Client: The site has a tryptophan on one of its helices, on the DUF1307 domain-containing protein from Erysipelothrix larvae. The binder is a 94-residue minibinder.

Target sequence: MLLLLLIITGCAQSNPSTDATGFLCEKQDYGLVEVRELILDSDGTIKKLISTSRIEFDASQSADVTIEDYQMFLAQLYESLVSQDDGINYSSQIIENIIEVIMTFDMVQISDSTLVWLGLPIENTQNRIIVEQYIDNLESNGYQCKTTTATLG

Starting binder: MSDNLLSVLVRLIKLLAAYFKEELEEKKEKEESEEEIEEIKDAAEVAADIIDKILNKNGGVNIFDIISEIVRLPAKYNNPKFFKFFFKVLKELQ

Predicted complex (target, then binder):
């Protein structure tokens, strides 16, 4: 069923239910896949940001460190970020030789000062231009972004 | 904002920059390949740029991107000696 979600015809990106409610941005670099999904409210402000990192672990280069050890080190580093605001959540899982890290930012709950400190778009009803600036910044950093229909209820 | 997190990141990045500087000097003395030297030079420049971003209060600090760059280093500099150093440093900074 994942293939049905990826059926996007050509450059037109046409879907039967065509109202865009978000952005999906993807970058692949050095064996690392970064995905950022922006979920928008009806007024075009960002409701939620979901960041997914797929980090390949090469056991042949890391004889003294297991993938579980690396997962623990990542959790400790990201835990410092999570403690800044209750609207920030972290999880990870191991899939074969890949650690998948998921960070979720509830833009309605997170304070504006935390968003500025993190370099994330500020949530308010006048932030339509800021969303476009954030997408432009991601594309300038090698992400390829496209519009999406929201999958969250 | 957490000053403790920022201070840990500054210390971590300084240790990484020192590692790459020493590796670059060692590789030059041993006349290693130009490709290998350039890879270490690129890593050292990335570390220095991150330090500049952290110390530049007027330019802001993007902590999420800095953490993302740090966790990419084992994949970017895919080297057993570096992995051992990187995880040793992470354990000591807890």
């Amino acid at each position: 069923m994942l293939l049905l979600l990826l059926i996007i015809t050509g450059c037109a990106q046409s879907n039967p239910s065509t109202d865009a409610t978000g952005f999906l941005c993807e970058k692949q670099d050095y064996g690392l896949v970064e995905v950022r999904e922006l979920i928008l409210d009806s007024d075009g402000t960002i409701k939620k940001l979901i960041s997914t990192s797929r980090i390949e672990f090469d056991a042949s280069q890391s004889a003294d460190v297991t993938i579980e050890d690396y997962q623990m080190f990542l959790a400790q580093l990201y835990e410092s970020l999570v403690s800044q605001d209750d609207g920030i959540n972290y999880s990870s899982q191991i899939i074969e030789n890949i650690i998948e890290v998921i960070m979720t930012f509830d833009m309605v709950q997170i304070s504006d000062s935390t968003l500025v400190w993190l370099g994330l778009p500020i949530e308010n009803t006048q932030n339509r231009i800021i969303v476009e600036q954030y997408i432009d910044n991601l594309e300038s950093n090698g992400y390829q972004c496209k519009t999406t229909t929201a999958t969250l209820g | 904002m957490s000053d403790n997190l920022l201070s840990v990141l500054v210390r971590l990045i300084k240790l990484l920059a020192a590692y790459f500087k020493e590796e670059l000097e060692e590789k030059k003395e041993k006349e290693e390949s130009e490709e290998e030297i350039e890879e270490i030079k690129d890593a050292a420049e990335v570390a220095a740029d991150i330090i500049d971003k952290i110390l530049n209060k007027n330019g802001g600090v993007n902590i999420f991107d800095i953490i993302s760059e740090i966790v990419r280093l084992p994949a970017k500099y895919n080297n057993p000696k570096f992995f051992k150093f990187f995880f040793k440093v992470l354990k000591e900074l807890q």

Consultant: That tryptophan is the target's W117, which meets the binder's L5 and I63. All structures here are computed, so every effect on binding is a prediction rather than a measurement. Each trial mutates the parent, the best binder so far.

Client: The first trial changes L to M at position 5 and L to I at position 9, in helix 1. What happens?

Consultant: Predicted affinity is about the same, so the parent stays. M5 keeps the target's S80 and L81 but loses W117, and I9 gives up a faint contact with the target's L77. Both remain hydrophobic, which may explain the tolerance.

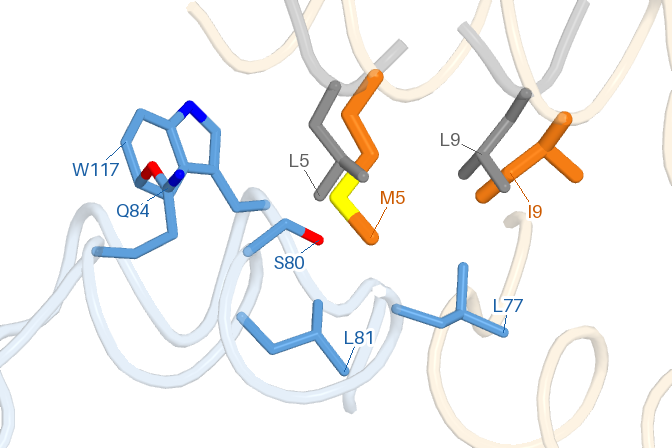
L to M at position 5 and L to I at position 9, with old side chains gray, new ones orange, and target residues including L77, L81 and W117 blue. Dashes in these pictures mark polar contacts in a single prediction; the description keeps to bonds found in a majority of the models.

Client: What about K to R at position 76 with Q to L at position 94?

Consultant: The predicted effect is positive, and this becomes the parent. R76, in helix 3, rests against the target's Y30 as the lysine did. At the binder's tail, L94 loses a hydrogen bond to the target's Q76 but stays against it and reaches L77. That leucine pairing may help, though neither mutation is isolated.

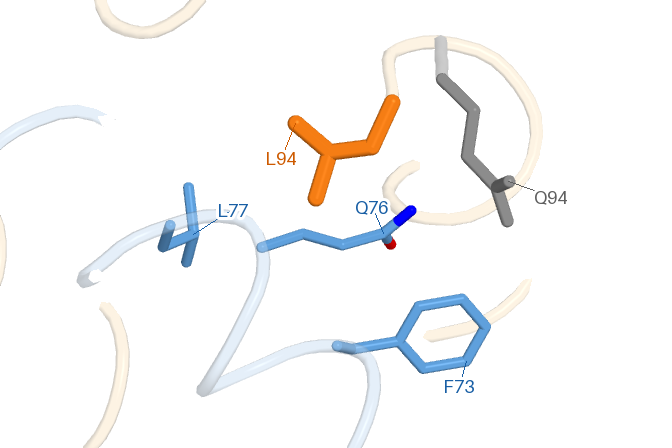
Q to L at position 94, beside target F73, Q76 and L77.

Client: And F to I at position 64, in helix 3?

Consultant: Predicted binding hardly changes, and the parent is kept. F64 lies against the target's R36, S51, M103 and F105, with a backbone hydrogen bond to L118. The smaller isoleucine retains only F105, so the ring's wider reach seems dispensable.

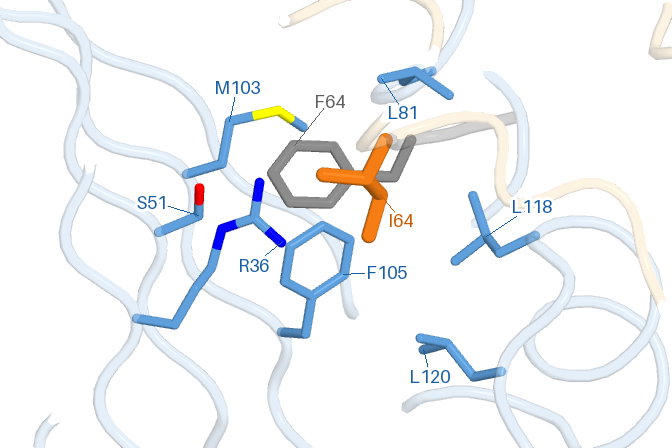
F to I at position 64, near target R36, M103 and F105.

Client: How does V to L at position 71 fare?

Consultant: The predicted effect is neutral, leaving the parent in place. Both helix 3 side chains touch the target's L74 and Y78, although a backbone hydrogen bond to Y70 disappears. This hydrophobic patch apparently accepts either size.

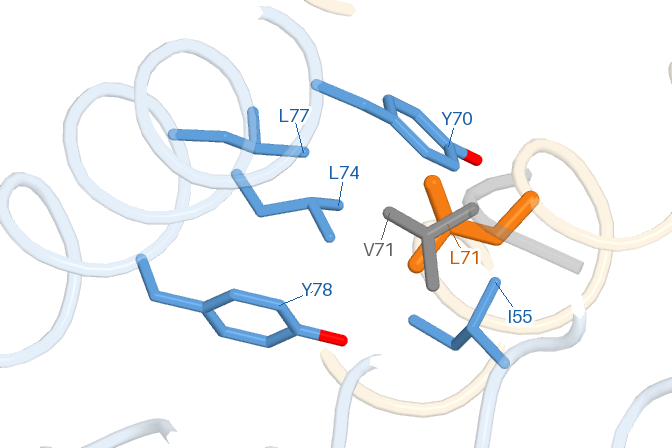
V to L at position 71, beside target Y70, L74 and Y78.

Client: Suppose we change K to I at position 84 and L to I at position 94?

Consultant: That is predicted to weaken binding, so neither is kept. K84, in helix 4, only grazes the target's D64, and I84 has no steady partner. I94 meets the same target residues as L94. Losing a positive charge near D64 might matter, as might the binder's lost contacts with target L118 and G119.

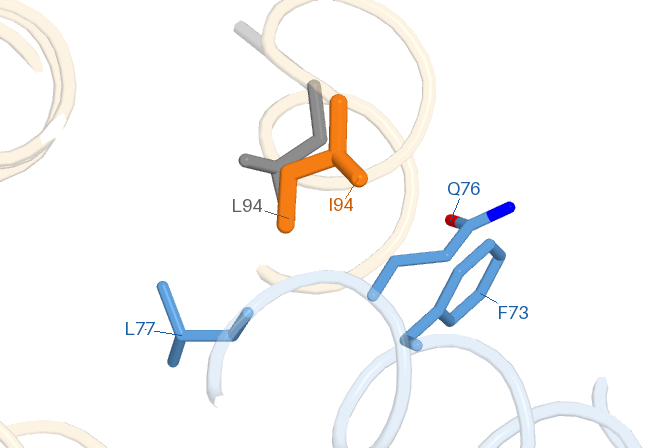
L to I at position 94, near target Q76 and L77.

Client: What of S to V at position 2, F to L at position 64 and D to K at position 65?

Consultant: Predicted affinity holds roughly level, and the parent stands. V2 loses the target's Q84 and W117, and K65 forfeits the salt bridge to R36. L64 keeps R36 and F105 while finding L49 and L120. The binder sits differently, which may offset the losses.

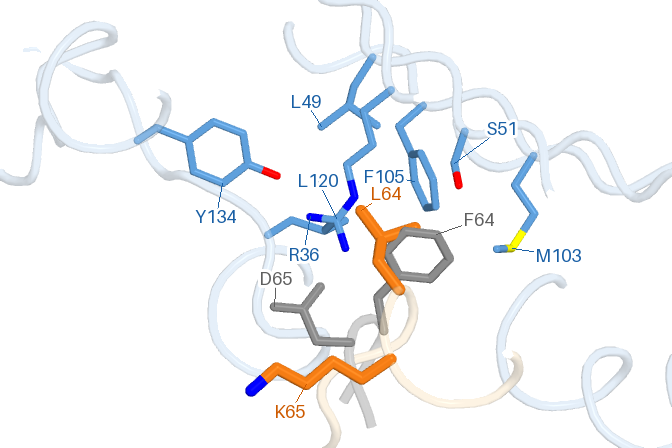
F to L at position 64 and D to K at position 65, near target R36, L49, F105 and L120.

Client: And F to L at position 83, in helix 4?

Consultant: This design is predicted to bind more tightly and becomes the parent. L83 keeps the target's Q61 and S62 but leaves F57, while the binder's V71 gains target I55. A smaller side chain may let the helices settle better against this loop.

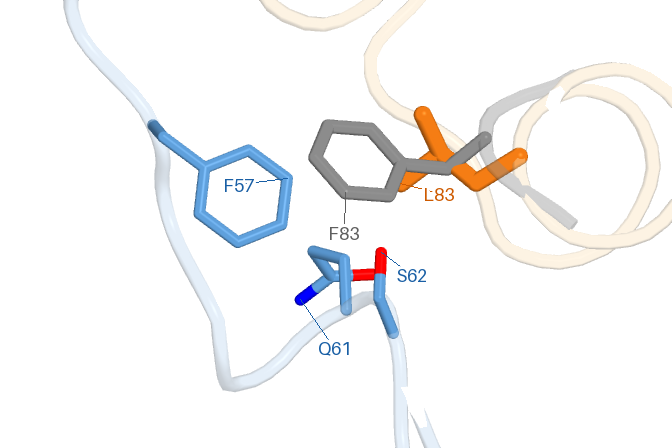
F to L at position 83, beside target F57, Q61 and S62.

Client: How about L to V at position 5, L to P at position 83 and L to F at position 90?

Consultant: Predicted affinity decreases sharply, so all are dropped. V5 loses the target's L81 and W117, and P83 scarcely reaches Q61 and S62. F90 extends from the target's F73 to Y70 and L77. Proline may disrupt helix 4, but the mutations cannot be separated.

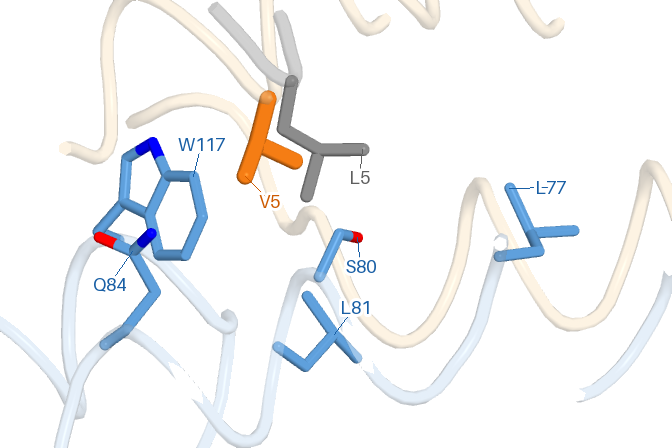
L to V at position 5, near target S80, L81 and W117.

Client: What follows from I to L at position 63, A to Q at position 75 and L to A at position 90?

Consultant: The predicted effect is negative, and the parent remains. L63 stays against the target's W117, adding a backbone hydrogen bond. Q75, in helix 3, trades the target's G31 for L32 and a hydrogen bond to E56's backbone. A90 still touches target F73, but with less hydrophobic surface, a possible cost.

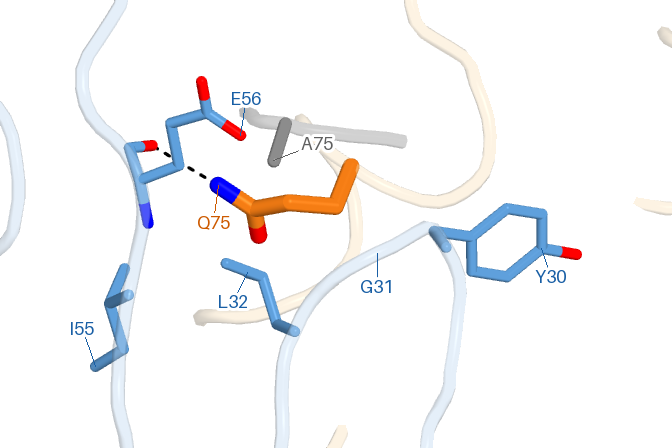
A to Q at position 75, near target G31, L32 and E56.

Client: And A to Q at position 75 alone?

Consultant: It is predicted to impair binding and is not kept. Q75 leaves the target's G31 for L32 and I55 and hydrogen bonds to Y70. Meanwhile the binder's S68 loses its hydrogen bond to target E34, and V71 loses I55. In this parent, the longer side chain may displace its neighbors.

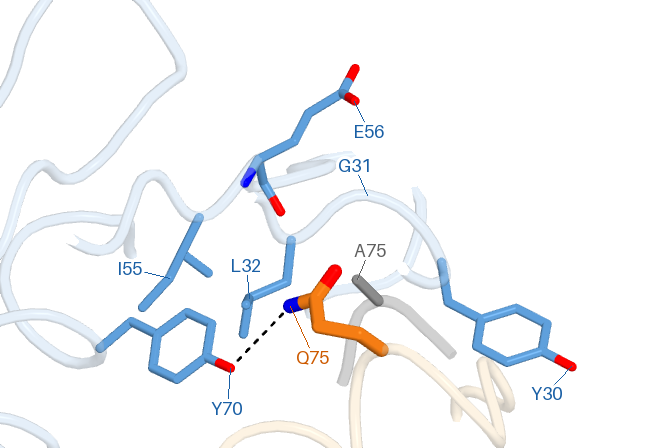
A to Q at position 75, near target L32, I55 and Y70.

Client: What about D to N at position 65 with I to Q at position 70?

Consultant: The pair is predicted to weaken binding greatly and is discarded. No reliable bound arrangement emerges. N65 lacks the charge that pairs with the target's R36, though the earlier lysine variant manages without that bridge. I70 only brushes the target's Y70, so a polar replacement might instead unsettle the binder's own fold.

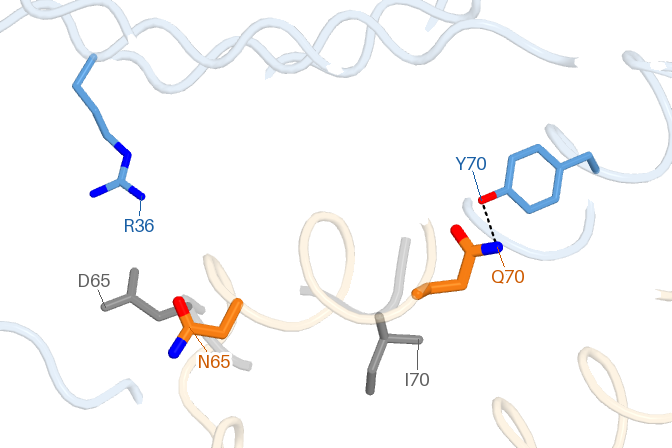
I to Q at position 70 and D to N at position 65, with target R36 and Y70.

Client: And N to D at position 62, N to K at position 78 and L to A at position 90?

Consultant: This variant is predicted to bind far more weakly, so the parent stays. Loop residue 62 leaves the target's W117 region for a salt bridge with R36. K78, also in a loop, loosens its hold on target Q61, and A90 moves from F73 to L77. The binder shifts, and helix 1 loses target S80, L81 and W117, perhaps outweighing the new bridge.

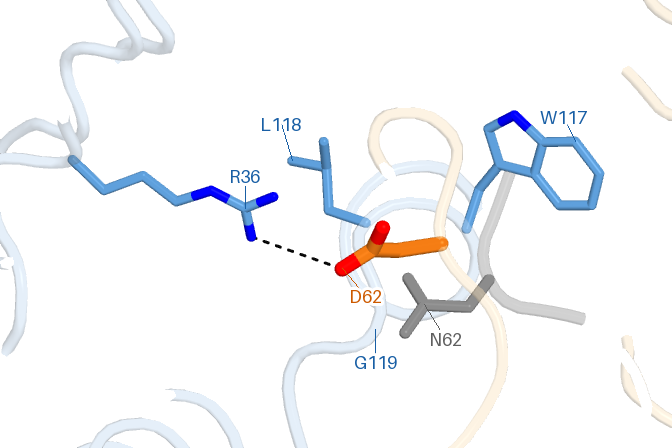
N to D at position 62, near target R36 and W117.

Client: What happens with M to S at position 1, S to F at position 2 and A to Q at position 75?

Consultant: Predicted affinity increases, making this the parent. S1 has less contact with the target's Q84 than methionine does. Where S2 meets only Q84 and W117, F2 also covers T114 and L118. Q75 leaves G31 for the target's I55 and E56. Since Q75 alone is unfavorable, the gain probably comes from the N-terminal pair, plausibly the ring against tryptophan.

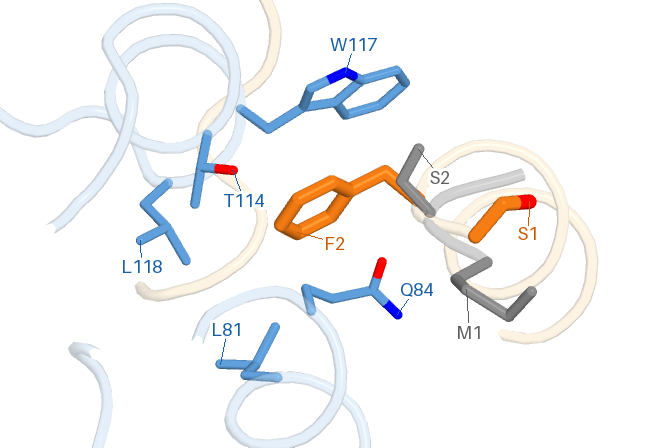
S to F at position 2 and M to S at position 1, near target Q84, T114 and W117.

Client: How do S to I at position 68 and F to I at position 87 fare?

Consultant: Together they are predicted to improve binding and are carried forward. I68, in helix 3, exchanges a hydrogen bond to the target's Y78 for contact with E34. I87, in helix 4, leaves the target's F57 but keeps V65, Y70 and F73. Trimming a ring may help, as at position 83, but the credit cannot be divided.

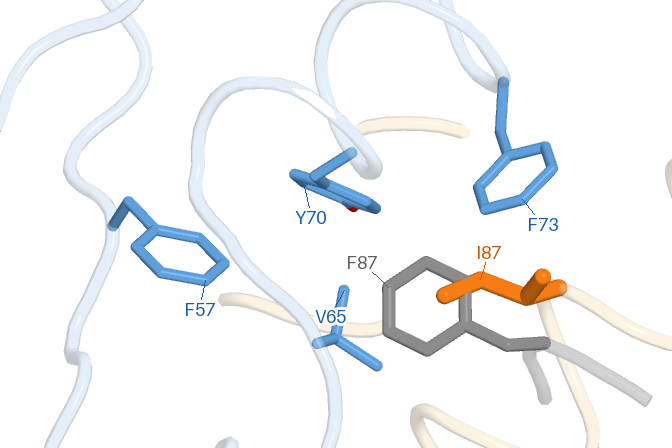
F to I at position 87, among target F57, V65, Y70 and F73.

Client: And N to D at position 79?

Consultant: Predicted affinity is essentially unchanged, so the parent is retained. Either loop residue only skims the target's Q61, and the added charge finds no partner.

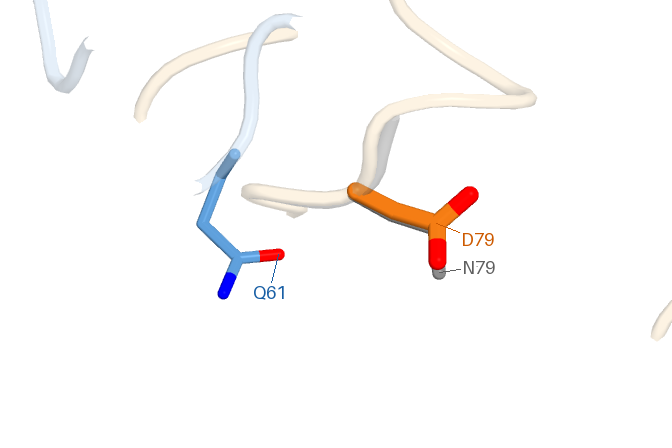
N to D at position 79, near target Q61.

Client: Which design comes out best?

Consultant: The one that adds I68 and I87, which also carries S1, F2, Q75, R76, L83 and L94. It is predicted to bind far more tightly than the start, with a confidently modeled interface.

Final binder: SFDNLLSVLVRLIKLLAAYFKEELEEKKEKEESEEEIEEIKDAAEVAADIIDKILNKNGGVNIFDIIIEIVRLPQRYNNPKFLKFFIKVLKELL

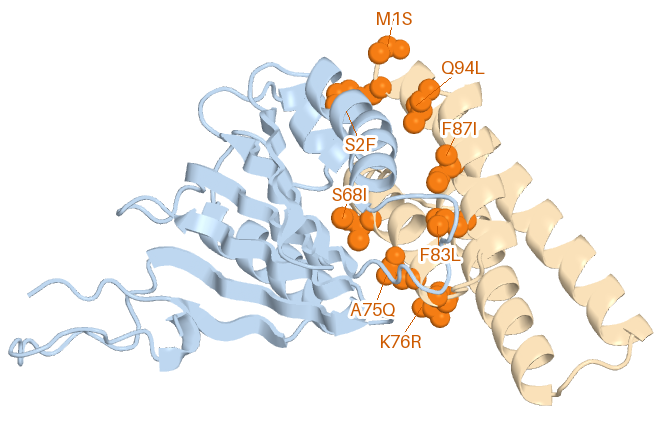
The final complex, target pale blue and binder pale orange, with side chains that differ from the start as orange spheres.

Client: So what does this target want?

Consultant: The predictions favor broad hydrophobic coverage. Binder F2, L5 and L6 cover the target's L81 and W117 region, while F64, I67 and V71 span F105, Y78 and L74. Positions 64 and 71 accept other hydrophobic side chains. Aliphatic L83, I87, L90 and L94 suit the stretch from target S62 through Y70 and F73 to L77. At the edges, binder D65, R76 and K84 pair with target R36, D29 and D64.

The predictions disfavor glutamine at 75 on its own. With less certainty, because they appear only in combinations, they also argue against proline at 83, alanine at 90, glutamine at 70, and new charges at 62 and 78.